A nanobody against a bacterial chitosanase

The target is a bacterial chitosanase, an enzyme that cuts the sugar polymer chitosan.

Target sequence: MKKWVSILMVMLVLLTGCSAHKQGTIKTGKLRATAFALVSSAENSTTDYPKQYAYIEDIGDGRGYTGGIIGFTSRTGDMFDVVRKYVELRPHHNGLVKYLSALKAVKGTDSHQGLGQPFEQAWQKAAHDKEFIAAQNAILNRQYLNVALRYARRDQLGPLGQYIYYDALVVHGPGTTHDKTSFQGIRRSAWRLAKTPAQGGDEGKYLNAFLDARTPIMKREKAHRDLSRLKVQRRLIREKKFNLQLPLRWTMYGDKYHLTEKDVLRLEKQSE

Starting nanobody: EVQLVESGGGLVQAGGSLRLSCVASGIKFRGHRHAWYRQPPGNERDWVATIHHSKIFYADSVKGRFTVSRDNAKNTLYLQMNSLEPEDTATYYCWDRPNMIWGQGTLVTVSS

In silico complex, binder last:
Amino acid sequence: MKKWVSILMVMLVLLTGCSAHKQGTIKTGKLRATAFALVSSAENSTTDYPKQYAYIEDIGDGRGYTGGIIGFTSRTGDMFDVVRKYVELRPHHNGLVKYLSALKAVKGTDSHQGLGQPFEQAWQKAAHDKEFIAAQNAILNRQYLNVALRYARRDQLGPLGQYIYYDALVVHGPGTTHDKTSFQGIRRSAWRLAKTPAQGGDEGKYLNAFLDARTPIMKREKAHRDLSRLKVQRRLIREKKFNLQLPLRWTMYGDKYHLTEKDVLRLEKQSE
Amino acid sequence: EVQLVESGGGLVQAGGSLRLSCVASGIKFRGHRHAWYRQPPGNERDWVATIHHSKIFYADSVKGRFTVSRDNAKNTLYLQMNSLEPEDTATYYCWDRPNMIWGQGTLVTVSS
Repeated sequence: MKKWVSILMVMLVLLTGCSAHKQGTIKTGKLRATAFALVSSAENSTTDYPKQYAYIEDIGDGRGYTGGIIGFTSRTGDMFDVVRKYVELRPHHNGLVKYLSALKAVKGTDSHQGLGQPFEQAWQKAAHDKEFIAAQNAILNRQYLNVALRYARRDQLGPLGQYIYYDALVVHGPGTTHDKTSFQGIRRSAWRLAKTPAQGGDEGKYLNAFLDARTPIMKREKAHRDLSRLKVQRRLIREKKFNLQLPLRWTMYGDKYHLTEKDVLRLEKQSE
Repeated sequence: EVQLVESGGGLVQAGGSLRLSCVASGIKFRGHRHAWYRQPPGNERDWVATIHHSKIFYADSVKGRFTVSRDNAKNTLYLQMNSLEPEDTATYYCWDRPNMIWGQGTLVTVSS
């Protein structure tokens, strides 16, 4: 009786021990909204990322149109992927379907051929449809967030580390380990500086090593030279915000931000 | 409340110059992406120039003639327009990307 109960309690501790070590994820819920608000403060100078689903502009940077929650572009073709997904989710009464051929044709260029202001207005109108929001989220998840989370899981990173990886992947692209300027190349360089938690390393030390590896890449870009994104991320590590626990305060490019649980609940609801 | 107010428009002879201002209230321009757009009479709104951090981009039609600058202390965006041509006649709008807000516009008329 005692030995059998002791074996059962050890097995229960092992099972619950695995569950008790489970880390939260920025994939869904409040943690997603928190991570997206942080990234949006850097990308859009606002934590109001749900407003960005309607964004569409060409700023003359050679990427053609840039639009949506993470800046999908007509040049790279992820904007075409968003519109194609939207047509799949809403095959009837779809105001963007007529632009699919033009979006496909302009890939690799900054051309507006077959697009222009009518396309911009249709994009802005489509952002009122839950199917268009879902289409943007689907492409964002597949091409960016889920990729970052796969690497974060392999390294055993909590929500802060997942945000740091996601932010780097959005800015630099996934790339390969041989491209030192890509997310994968930066991650490979960071392994030379510190062990990941999966390798028995300290998470704070590893995340600082990742930021050290990212720093020279960021310095080459004029827009990132003040290193504001990395200063915020180092602050969060120093404050031990490894679970992105609210409230959060930070300065991004000279602007102060304050994010509360009430803010995050509002943002989450507006991005469903 | 976030507001953008353009000024400095008016009537000018071809070859002349104007300096437009966009004053923001309720936000700080620091680090924001801002743009100038213009709407010729009876036509669609056209992109003119964008400033984002330290990078500035211009439409081909205005390169070398127009210059964007920003004074963060005065919370003001500028558009210096030189060598003006009749086709530059338009209402000029300031755009704030984070809030997606337009100003009310300032009319520029370039006479031949």

The site spans target residues 43 to 60, a patch from H112 to E120, and another formed by K222, D226 and residues 253 to 257. Numbering runs sequentially along each chain, without an antibody scheme. Every structure and binding outcome here is computed, and none comes from an experiment.

Initially, the binder's CDR1 lies by target S45, CDR2 by Y253 and I59, and CDR3 by N44 and Y55, while its framework reaches target E57 to G60 and Q117. All changes are to the binder, and each variant is built on the current lead, the best design so far.

What is the predicted effect of K55E+M100L on binding?

Result: Positive. In CDR2, K55 has no stable partner, whereas the new glutamate rests against target K222, plausibly helped by their opposite charges. In CDR3, M100 touches target K51 and Y55, and the leucine settles on A54 and Y55. Binder R33 loses its hydrogen bond to target Y55. Either change could supply the gain, and both enter the current lead.

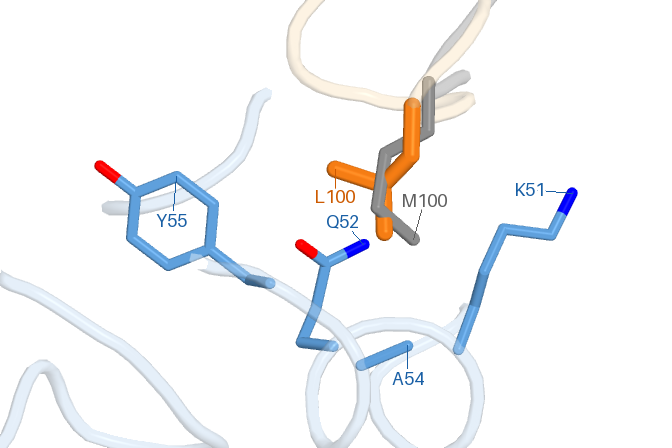
M100L beside target K51, Q52, A54 and Y55, with the old side chain gray, the new one orange and target residues blue. Throughout, dashed lines are the polar contacts of just the one model drawn; the description keeps to bonds found in a majority of the models.

Statement: H53Q+L100V would impair recognition of the target. True?

Result: True; predicted recognition falls sharply. Glutamine in CDR2 still touches target Y253 but lacks the hydrogen bond H53 makes to its backbone. Valine still meets target A54 and Y55, though its shorter side chain may fit less snugly. Binder R97 loses its packing against target N44, and new polar contacts elsewhere do not compensate. Neither change is kept.

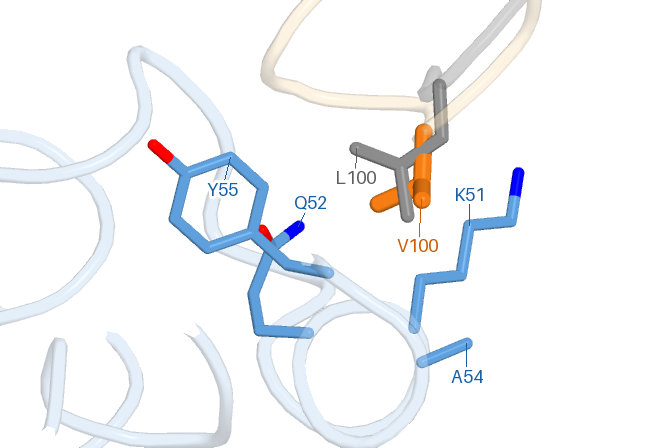
L100V with target K51, Q52, A54 and Y55.

Does H32K+L100S give better affinity than the current lead?

Result: No, far poorer predicted affinity. H32 in CDR1 normally lies against target S45, and L100 against A54 and Y55. This variant cannot be placed reliably, so its contacts are unknown. Trading leucine for a small polar serine may cost nonpolar contact, but the lysine could also be responsible. Both are dropped.

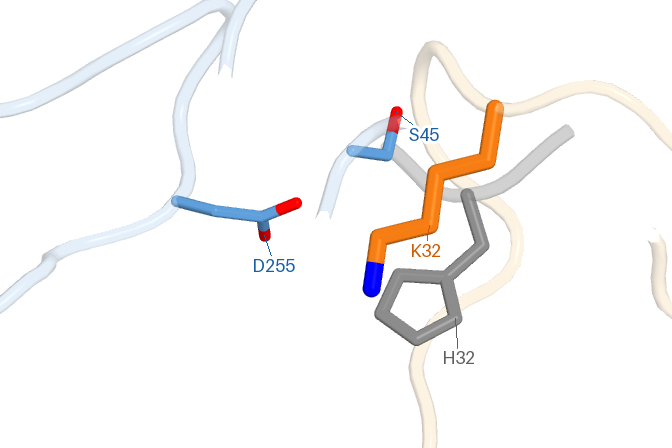
H32K near target S45 and D255.

How does E55Y+R97L affect predicted binding?

Result: Very negatively. Tyrosine gives up the glutamate's contact with target K222 and finds no lasting replacement. In CDR3, R97 hydrogen-bonds to target N44 and Q52 while leaning on target Y55; leucine, lacking a polar tip, keeps only the last of these. Either loss could matter, and restoring binder R33's bond to target Y55 is not enough. The current lead stays.

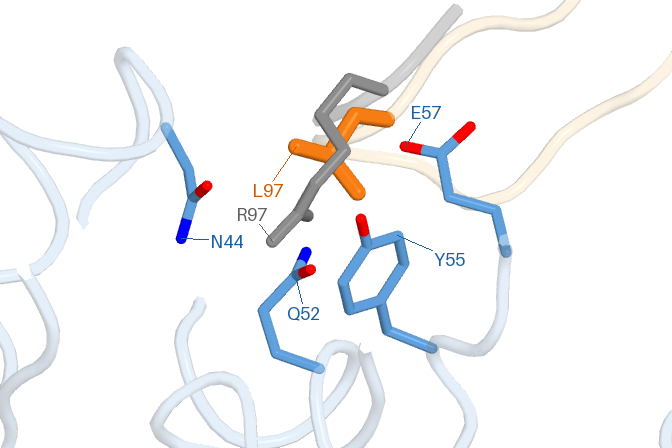
R97L among target N44, Q52, Y55 and E57.

Statement: L100R would impair recognition. True?

Result: True; recognition is predicted to be much worse. No dependable binding arrangement emerges. Because this change comes alone, the loss belongs to position 100. A long, charged arginine probably suits the surface of target A54 and Y55 poorly, especially with positive K51 nearby. Leucine remains.

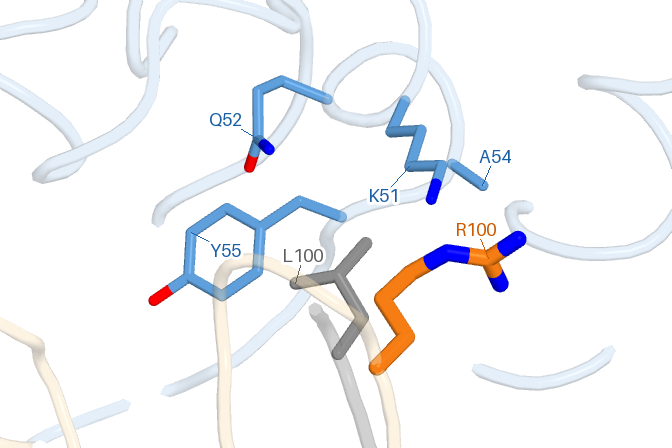
L100R alongside target K51, Q52, A54 and Y55.

Does I56L+L100P improve on the current lead's affinity?

Result: No, computed affinity is much poorer. I56 in CDR2 only grazes target K222, while L100 sits against A54 and Y55. The variant's placement is too uncertain to read new contacts. Proline shortens the side chain and constrains the backbone, making it the likelier cause, though that is not isolated. Both are discarded.

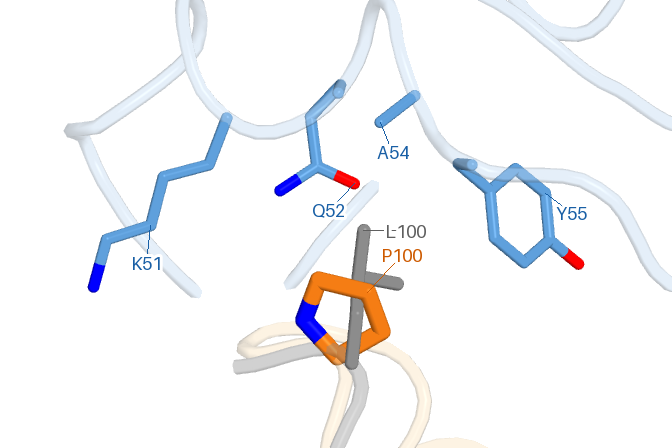
L100P and target K51, Q52, A54 and Y55.

What does H32T+P98K do to predicted binding?

Result: Negative. Threonine preserves the histidine's contact with target S45. In CDR3, lysine retains the proline's contact with target T46 and its backbone hydrogen bond to Q52, but no longer touches S45. Losing proline's stiffness may also loosen the loop. Neither change carries forward.

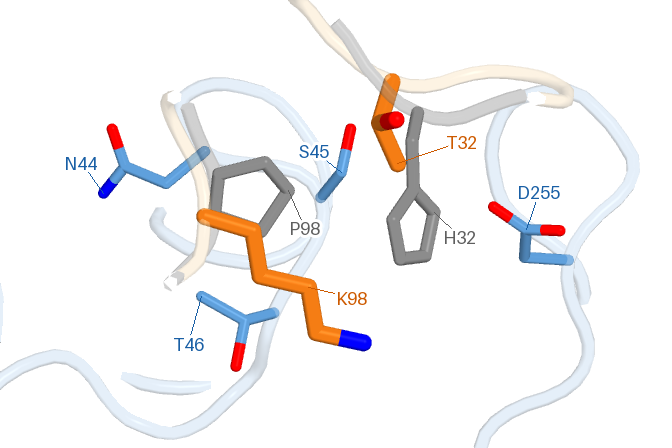
P98K+H32T with target N44, S45, T46 and D255.

Statement: G31N would impair recognition. True?

Result: Not true; predicted recognition improves. The CDR1 glycine only brushes target S45, Y253 and D255. Asparagine lies against G254 and D255, hydrogen-bonds to the backbone of Y253, and bonds to D255 through both side chain and backbone. Its short amide appears well matched to this polar loop. G31N earns the credit alone and joins the current lead.

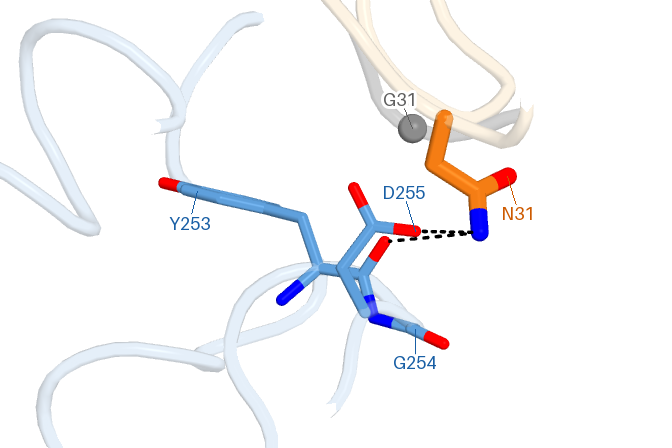
G31N beside target Y253, G254 and D255.

Does R30N+H32G give better affinity than the current lead?

Result: Yes, better modelled affinity. R30 in CDR1 scarcely reaches target D255, whereas asparagine rests on it and hydrogen-bonds to the backbone of S45. Glycine surrenders most of H32's contact with S45, perhaps making room for its neighbours. Binder R33 regains its bond to target Y55, and P98 leaves target T46. The pair is kept, its contributions unseparated.

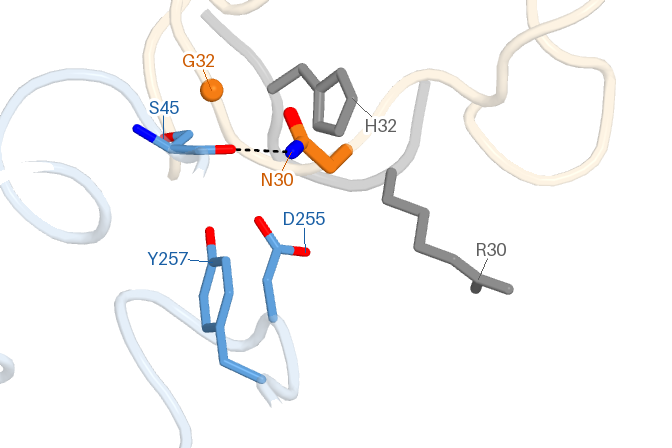
R30N+H32G near target S45, D255 and Y257.

What is the predicted effect of F57E+R97K?

Result: Positive. Binder position 57, in CDR2, touches target K222 both before and after, but glutamate offers a complementary charge. K97 preserves the arginine's hydrogen bonds to target N44 and Q52 and its contact with Y55, while losing a salt bridge to target E57. Binder R33 trades its bond to target Y55 for contact with I59, and L100 gains target Q52. These contacts do not clearly explain the improvement. Both changes enter the current lead.

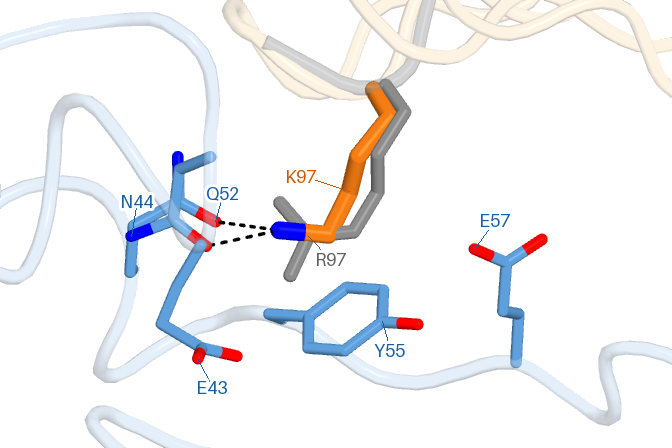
R97K with target E43, N44, Q52, Y55 and E57.

Statement: N30Q+L100I would impair recognition. True?

Result: True; predicted recognition declines. The longer glutamine stays on target D255 but loses the bond to the S45 backbone. Isoleucine keeps target K51, Q52 and Y55 but misses A54. Binder Y37 and W95 also lose hydrogen bonds to target D58 and E57, respectively, although others form near CDR3. Exact shape seems to matter at one or both changed positions, and neither change is retained.

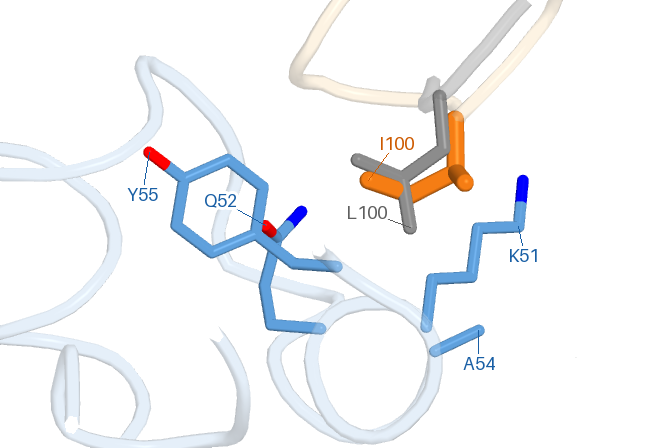
L100I next to target K51, Q52, A54 and Y55.

Does G32V+W95F give better affinity than the current lead?

Result: No, poorer expected affinity. Valine touches target S45 more fully than glycine does, but binder N30 loses its bond there, possibly through crowding. W95 in CDR3 lies against target Y55 and E57 and hydrogen-bonds to the latter. Phenylalanine, smaller and without a ring NH, keeps only the packing against target E57. Both are set aside.

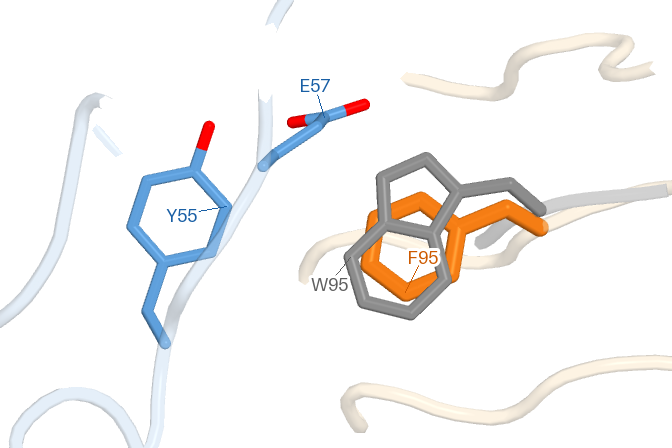
W95F with target Y55 and E57.

What effect does G32M+I56S have on predicted binding?

Result: Negative. Methionine adds contact with target S45, and position 56, which has no firm partner in the current lead, gains a backbone hydrogen bond to K222. However, binder N30 loses its hold on target S45 and D255, and N31 loses its bond to Y253. As with valine, bulk at position 32 may displace the asparagines. The current lead stands.

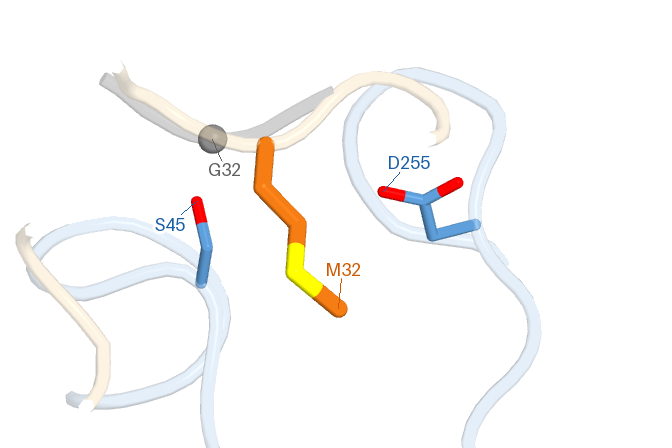
G32M near target S45 and D255.

Statement: H52M+I56K would impair recognition. True?

Result: Not true; predicted recognition stays about the same. In CDR2, methionine loses H52's contact with target Y253, suggesting that this contact contributes little. Neither isoleucine nor lysine at 56 engages the target consistently. The changes are not adopted.

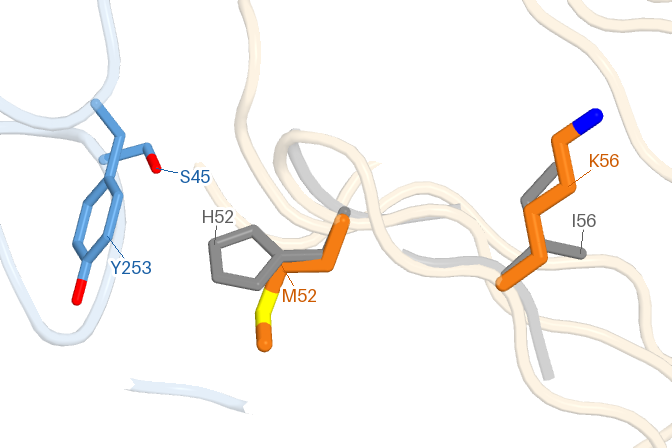
H52M+I56K with target S45 and Y253.

The best design overall carries R30N+G31N+H32G+K55E+F57E+R97K+M100L. It is predicted to bind far better than the start, with a confidently modelled interface.

Final sequence: EVQLVESGGGLVQAGGSLRLSCVASGIKFNNGRHAWYRQPPGNERDWVATIHHSEIEYADSVKGRFTVSRDNAKNTLYLQMNSLEPEDTATYYCWDKPNLIWGQGTLVTVSS

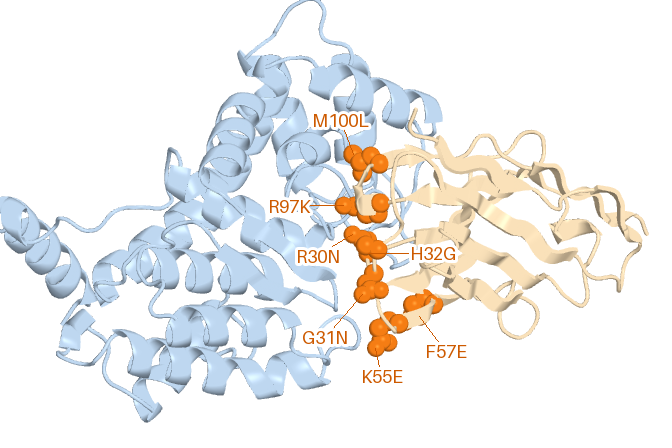
The final complex, with the target pale blue, the binder pale orange and side chains that differ from the start as orange spheres.

The predictions favor short amides at binder positions 30 and 31, bonding to target S45, Y253 and D255, with glycine at 32 apparently leaving them room. In CDR2, they favor H53 against target Y253 and D226, and glutamates at 55 and 57 beside target K222. In CDR3, they favor W95 against target Y55 and E57, proline at 98, a hydrogen-bond donor such as lysine at 97 for target N44 and Q52, and leucine at 100 over target A54 and Y55. Binder R33, Y37 and W47 also hold target residues 57 to 60, though no variant changes them.

Only the benefit of G31N and the harm of L100R are isolated; the other preferences rest on paired changes. With that caution, the predictions argue against charged, polar, proline or beta-branched residues at 100, bulk at 32, a longer amide at 30, and removing the hydrogen-bonding groups at 53, 95 or 97.